# A minibinder along the strand edge of PqqD

The target is bacterial coenzyme PQQ synthesis protein D (PqqD): MNPTAVYAKHPDYVQRDVAGECILVPVRRSLKDANSIYVLNETGAALWQRFNGTCTVRDICTAFLEDYDVAPDRLNQDVDILLADLLSIQAIQEVAVAHGPTG

The starting design is a 79-residue minibinder: PSSFIRENFEEYLELFEKAPFIMLKIPYDEKKYKELEKKAKKEPLSEAEEKARRILGEAFKIYYEYYEKYEKKEEKENQ

Computed backbone of the complex, before any changes:
């Protein structure tokens, strides 16, 4: 993973909470695998929520290590896998380095 | 155990509850959804079947709502 990368949610994925689960629904046919819906478990949904366009992957992993009793190497591996999967279905996208409004 | 789990919803739901950071892929299967609704009228669904029924039902509502809104709009703008 790139620990300084920042990701944001793709605007054409609609999120809902259904039956205690977080679902992601691609709403444009141009998206890869738009013929499927995706369901995130509790920890997956928590990760998804942190892709808000402002947090680095390092920040996100640090927060998870505080909340979960897990080895850092195992967490990094699990996060890498889900991150790669979300990218592969275009559910998230890397935010380009911004100069800010006046920067 | 990757985040892209096969279409066997009941088997993957058990893994889903036990493993961290899991994403389950569920194909749009209207036939399966209608089968679950018919079964529910005859007998109790398993926990996994009930979750699948609720999730598929909500996904179809979202799909039709946004599909009607976005895809039809794009077709008109591309005339």
């Amino acid at each position: 993973m790139n620990p300084t990368a920042v990701y944001a949610k793709h605007p054409d994925y609609v999120q809902r909470d259904v039956a205690g689960e977080c679902i992601l629904v691609p709403v444009r046919r141009s998206l890869k695998d738009a013929n499927s819906i995706y369901v995130l478990n509790e920890t997956g949904a928590a990760l998804w929520q942190r892709f808000n366009g402002t947090c680095t992957v390092r920040d996100i992993c640090t927060a998870f290590l505080e909340d979960y009793d897990v080895a850092p190497d195992r967490l990094n591996q699990d996060v890498d896998i889900l991150l790669a999967d979300l990218l592969s279905i275009q559910a998230i996208q890397e935010v380009a380095v911004a100069h800010g409004p006046t920067g | 155990p990757s985040s892209f789990i096969r279409e066997n919803f009941e088997e993957y739901l058990e893994l889903f509850e036990k493993a961290p950071f899991i994403m389950l892929k569920i194909p749009y299967d209207e036939k399966k959804y209608k089968e679950l609704e018919k079964k529910a009228k005859k007998e109790p669904l398993s926990e996994a079947e009930e979750k699948a029924r609720r999730i598929l039902g909500e996904a179809f509502k979202i799909y039709y709502e946004y599909y009607e809104k976005y895809e039809k709009k794009e077709e008109k703008e591309n005339q």

All structures and binding effects described here come from computation, not from measurement.

The binder's strand, from Ile22 onward, pairs through backbone hydrogen bonds with the target stretch from Asn35 to Asn41. On one side, binder Phe21 and Met23 rest among the target's helices, with Phe21 in a mostly hydrophobic pocket. On the other, the binder's third helix lies across the target's sheet. Binder Phe16, in the first helix, touches target Glu21, Val39, Leu40 and Asn41.

Each candidate adds one mutation to the best design so far and is compared with it. Only improvements carry forward.

## The sheet face and the paired strand

For the I55M variant, predicted binding stays about the same. In the binder's third helix, methionine touches target Val18, Glu21, Ile23 and Val39, just as isoleucine does. A flexible hydrophobic side chain seems to serve as well as a branched one, and Ile55 stays.

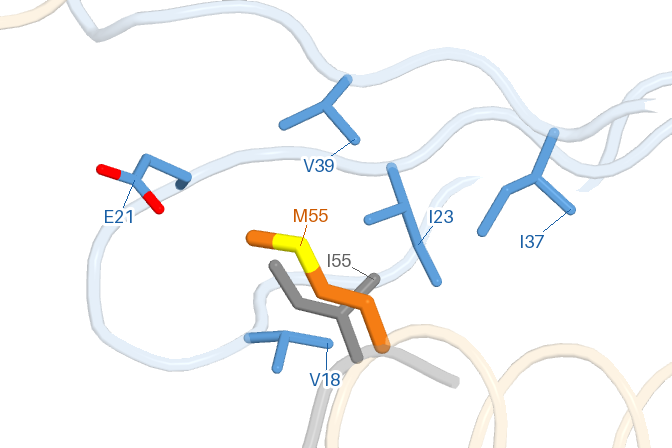
I55M, with the old side chain gray, the new one orange, and target Val18, Glu21, Ile23, Ile37 and Val39 blue. In every panel, a dashed line is a polar contact in that particular model; the text follows the consensus of the predictions, so the two can differ.

K25R, on the binder's strand, leaves the predicted affinity flat. Arginine trades lysine's salt bridge to target Asp33 for a hydrogen bond to Ser36, while still lying against Ser36 and Tyr38. The exchange appears to be an even one.

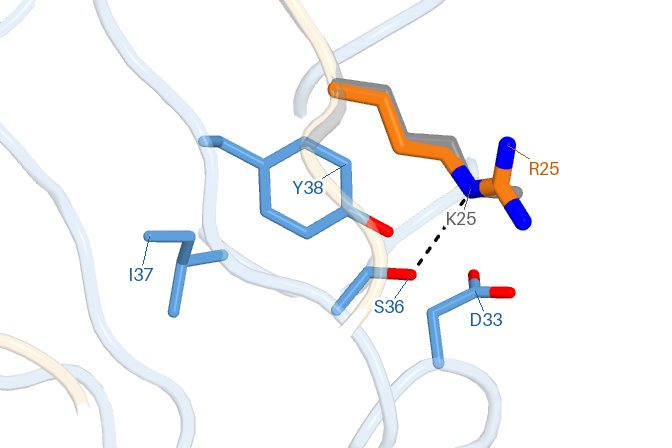
K25R beside target Asp33, Ser36, Ile37 and Tyr38.

With A19G, the modelled interaction is undisturbed. This binder loop residue bonds to target Asn41 through its backbone, which glycine can do too. Neighbouring binder Pro20 picks up a contact with target Asp78, to no clear benefit.

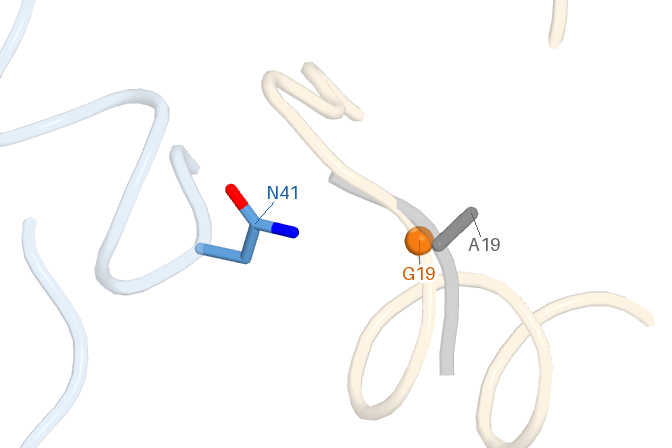
A19G beside target Asn41.

For the I55T variant, binding is predicted to improve, making it the best design so far. The smaller, more polar threonine keeps target Ile23 but lets go of Val18, Glu21 and Val39. Binder Tyr28 also loses its packing against target Ser36 and Ile37, and binder Arg54 against target Ala19. These losses do not explain the gain.

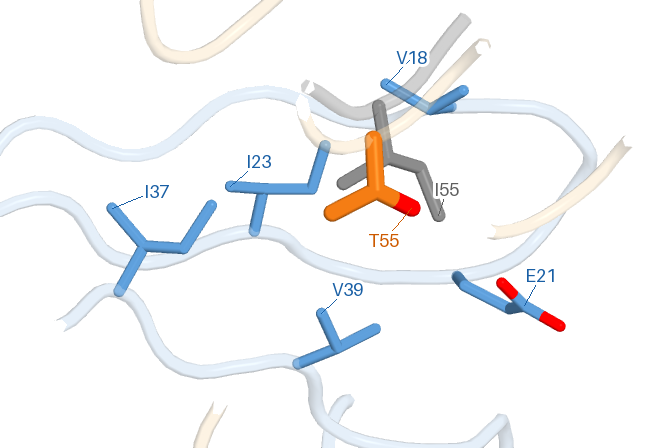
I55T among target Val18, Glu21, Ile23, Ile37 and Val39.

Y28L, made on the Thr55 design, registers as level in computed affinity. In the loop after the binder's strand, leucine keeps the backbone hydrogen bond and packing with target Asn35 and adds a contact with Ile37. The aromatic ring seems dispensable in this design, but without a gain, Tyr28 remains.

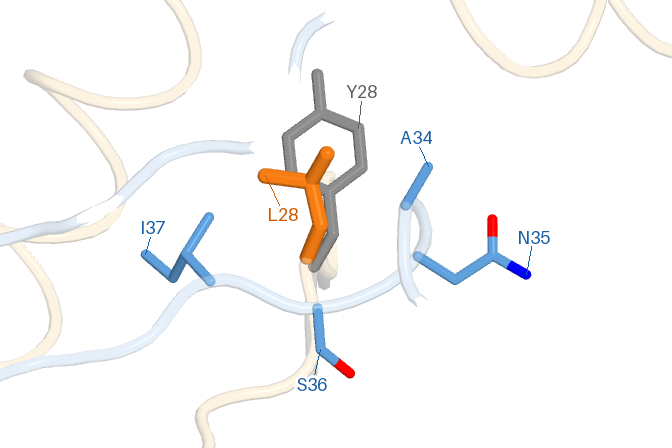
Y28L near target Ala34, Asn35, Ser36 and Ile37.

Due to A59E, the predicted interaction is severely undermined. Binder Ala59 points from the third helix onto target Ile37. With glutamate there, the binder cannot be placed reliably, so there are no new contacts to read. A likely reason is that this tight, hydrophobic spot has neither room for a longer side chain nor a partner for its charge.

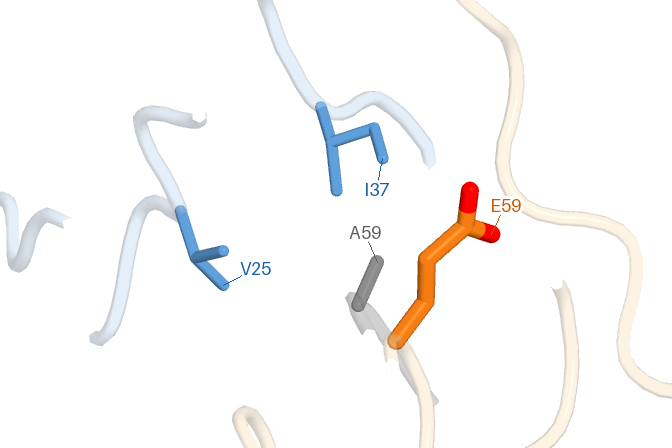
A59E with target Val25 and Ile37.

For the K25V variant, binding is expected to hold steady. Valine, whose branching suits a strand, keeps target Tyr38 and loses Ser36. Elsewhere, binder Tyr63 gains contacts with target Pro26 and Val27, while binder Met23 leaves target Leu86. The positive charge at position 25 does not appear essential.

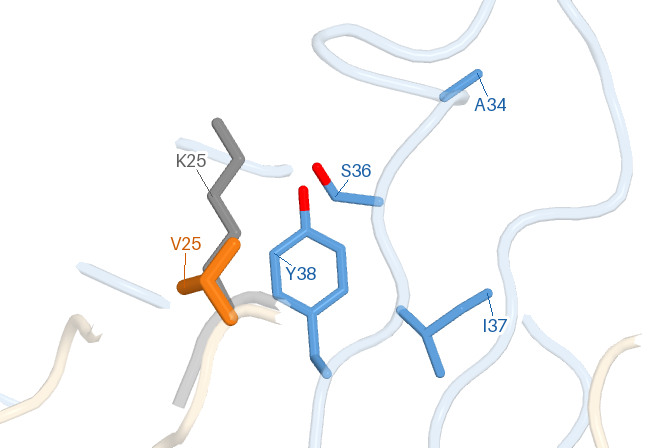
K25V alongside target Ala34, Ser36, Ile37 and Tyr38.

A19Q brings no real shift in predicted affinity. Glutamine keeps the backbone hydrogen bond to target Asn41 and adds no side-chain contact, though binder Tyr63 gains a bond to the backbone of target Pro26. Since glycine, alanine and glutamine fare alike, this loop position probably contributes mainly its backbone.

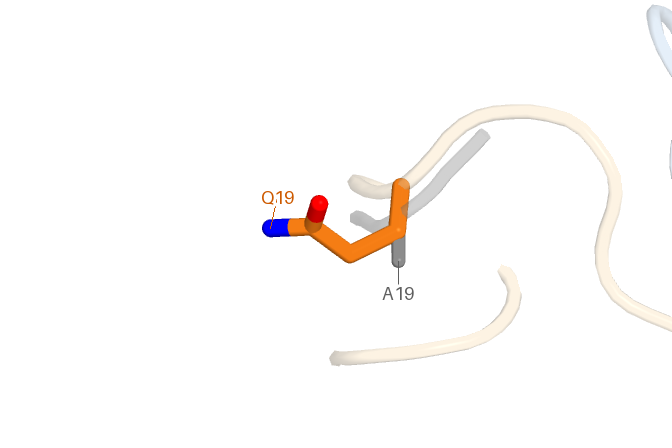
A19Q, with no target residue near enough to draw.

With R54E, the computed interaction is essentially unaffected. Arginine in the binder's third helix only grazes target Val18 and Ala19, and glutamate only grazes Val18. Reversing the charge is probably tolerated because the position lies at the rim, where water can surround either side chain.

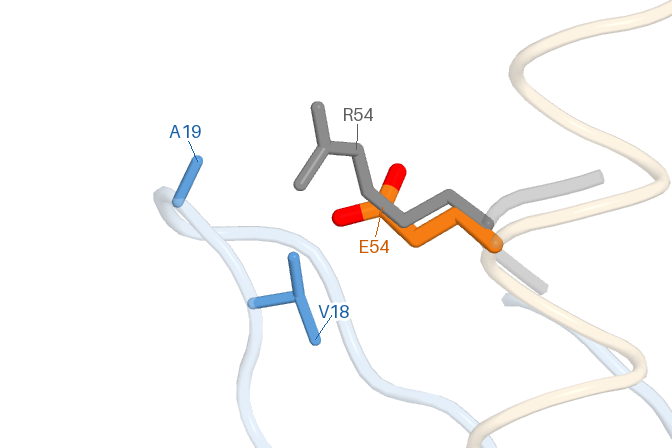
R54E next to target Val18 and Ala19.

For the P27L variant, predicted binding deteriorates. At the end of the binder's strand, proline brushes target Asn35 and Ser36, and leucine brushes only Asn35. Further away, the backbone hydrogen bond to target Thr43 passes from binder Phe21 to Pro20. With so little direct contact, proline may matter for the way its ring restrains the backbone.

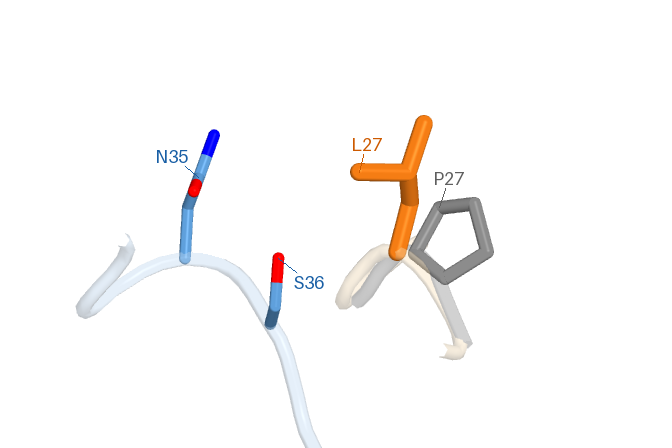
P27L next to target Asn35 and Ser36.

I62Y sends the predicted affinity down. In the binder's third helix, isoleucine fits against target Val14, Arg16 and Val25, whereas tyrosine keeps only Val14. Binder Glu58 also loses target Val18. The long, flat ring seems to fit this patch of sheet less well than a compact, branched side chain.

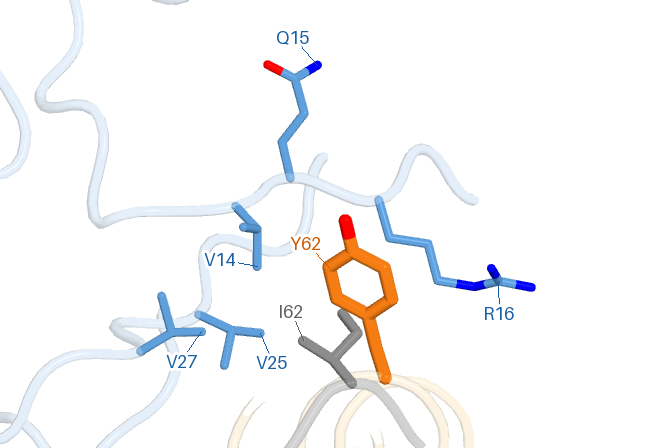
I62Y with target Val14, Gln15, Arg16, Val25 and Val27.

Due to K25L, the modelled interaction weakens. Leucine keeps target Tyr38 and loses Ser36, but so does valine, so neither that loss nor the missing charge explains the result. Here, backbone hydrogen bonds from binder Ala19 and Phe21 to target Asn41 and Thr43 disappear, while binder Phe4 and Ile5 reach a target helix. Leucine may shift how the binder sits.

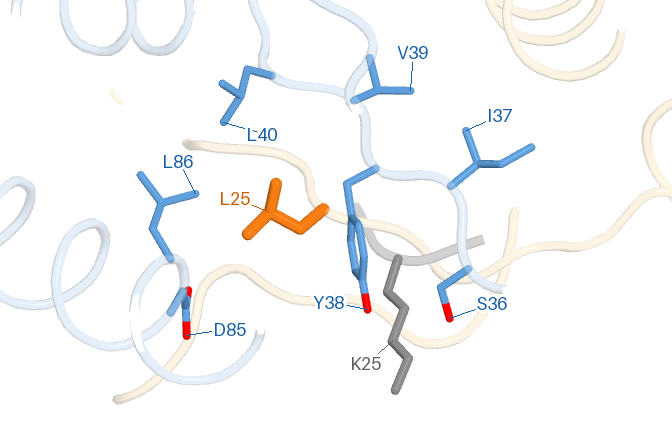
K25L with the target stretch from Ser36 to Leu40, plus Asp85 and Leu86.

## The binder's N-terminal region and the central interface

For the F4R variant, predicted binding is much as before, so the Thr55 design still leads. Phe4, in the binder's opening loop, has no lasting target contact. Arginine forms a salt bridge with target Asp78, touches Ile81 and bonds to Asp85 through its backbone. Binder Phe16 meanwhile loses target Val39 and Leu40, which may offset those gains.

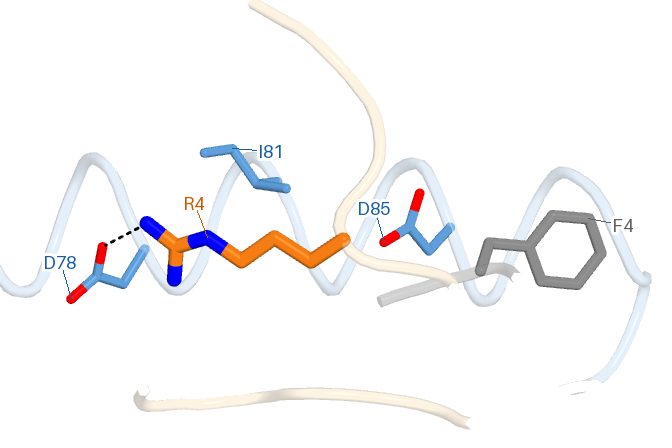
F4R, with the old binder overlaid on the new pose, near target Asp78, Ile81 and Asp85.

I26V keeps the computed affinity level. The shorter valine no longer reaches target Val39, but it retains both the packing and the backbone hydrogen bond with Ile37. Both side chains favor a strand, and preserving the pairing seems to be enough.

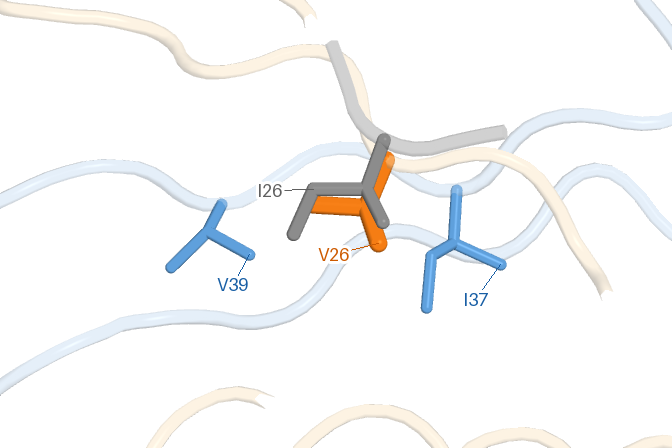
I26V against target Ile37 and Val39.

Due to F16A, the predicted interaction is reinforced, and this candidate, with Ala16 and Thr55, becomes the best design so far. Removing the ring from the binder's first helix gives up packing against target Glu21, Val39, Leu40 and Asn41, and alanine makes just a backbone hydrogen bond to Asn41. Binder Phe4 now settles on target Asp78, Ile81 and Leu82, although binder Ala19 and Phe21 lose backbone hydrogen bonds. The bulky ring may have been obstructing a better overall fit.

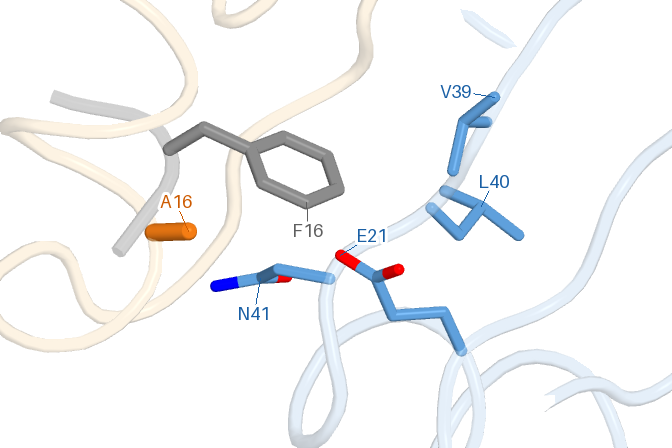
F16A facing target Glu21, Val39, Leu40 and Asn41.

For the T55I variant, binding is predicted to improve, and Ile55 carries forward with Ala16. Threonine here touches target Ile23 and Val39, while isoleucine covers Val18, Glu21 and Ile23. Binder Tyr12 moves onto target Val39 and bonds to the backbone of Leu40, and binder Ala19 regains its bond to target Asn41.

This reverses the earlier I55T, so hydrophobicity alone cannot be the reason. Threonine ranks higher with Phe16 and isoleucine with Ala16. Both binder positions border target Glu21 and Val39, so two bulky side chains may compete for that space.

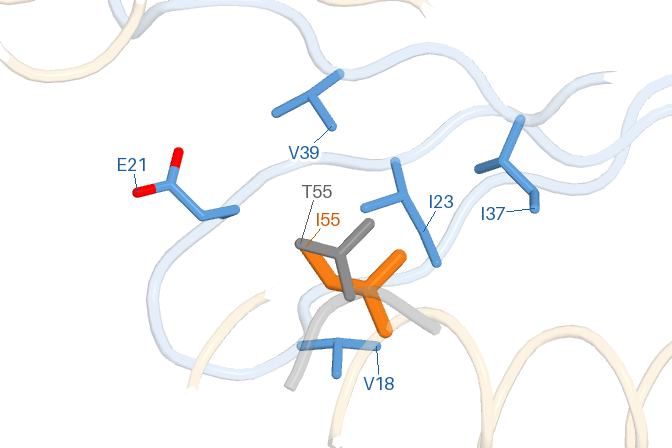
T55I among target Val18, Glu21, Ile23, Ile37 and Val39.

## The two ends of the binder's strand

Y28L, now made alongside Ala16 and Ile55, lowers the predicted affinity. Leucine preserves the contacts with target Asn35 and Ile37 but loses Ser36, and distant binder Phe4 comes away from target Asp78, Ile81 and Asp85. In the design where this mutation is neutral, neither Tyr28 nor Phe4 makes those lost contacts, so there may be more to lose here.

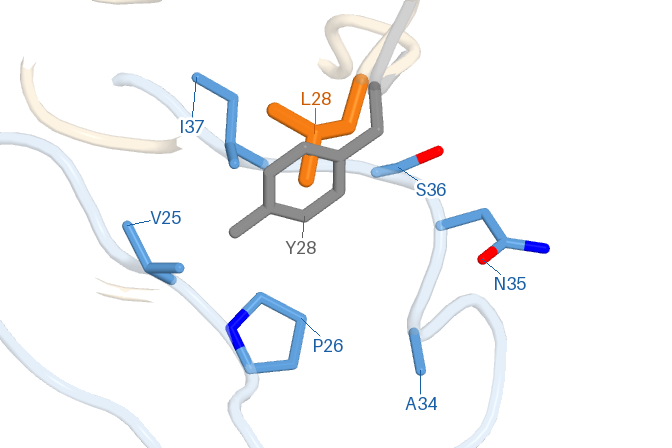
Y28L with target Val25, Pro26 and the stretch from Ala34 to Ile37.

With I22V, the modelled interaction is about as strong as before. At the start of the binder's strand, valine keeps the backbone hydrogen bonding to target Asn41 and also rests against it. Binder Lys25 regains its salt bridge to target Asp33 without a clear benefit. The backbone appears to do the work at this position, and Ile22 stays.

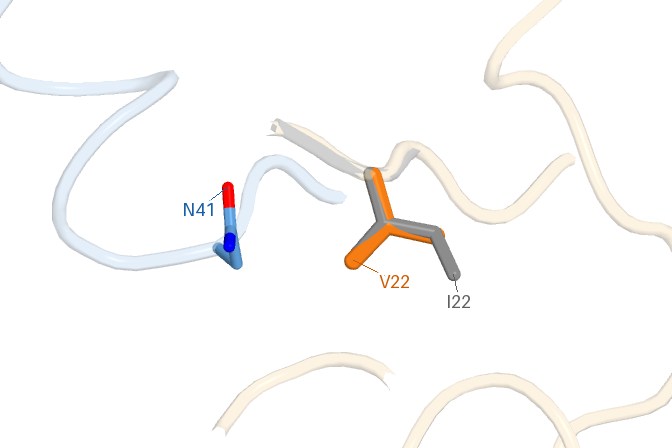
I22V beside target Asn41.

## The whole interface

The best design overall is the candidate produced by T55I: PSSFIRENFEEYLELAEKAPFIMLKIPYDEKKYKELEKKAKKEPLSEAEEKARRILGEAFKIYYEYYEKYEKKEEKENQ

Because position 55 returns to isoleucine, it differs from the start only by F16A. Its predicted binding is far better, and its interface is modelled with confidence.

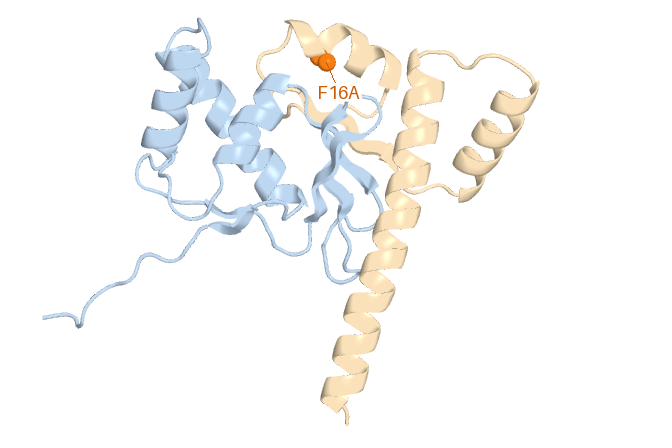
The final complex, with the target pale blue, the binder pale orange and the changed side chain, Ala16, as orange spheres.

The predictions favor a binder whose residues 22, 24, 26 and 28 pair their backbones with target Asn41, Val39, Ile37 and Asn35. Isoleucine or valine serves at 22 and 26, while Pro27 and Tyr28 are safer than leucine. Binder Phe21 and Met23 supply hydrophobic contacts to the target's helices, though no candidate tests them.

Against the target's sheet, the predictions favor a small residue at binder position 59 and a compact hydrophobic one at 62. Glutamate at 59 is the clearest thing to avoid, and tyrosine at 62 and leucine at 25 also cost predicted affinity. Positions 4, 19 and 54 tolerate the changes tried, and 25 accepts lysine, arginine or valine. Near target Glu21 and Val39, binder positions 16 and 55 are best chosen together, and the favored pair is a small alanine at 16 with a branched, hydrophobic isoleucine at 55.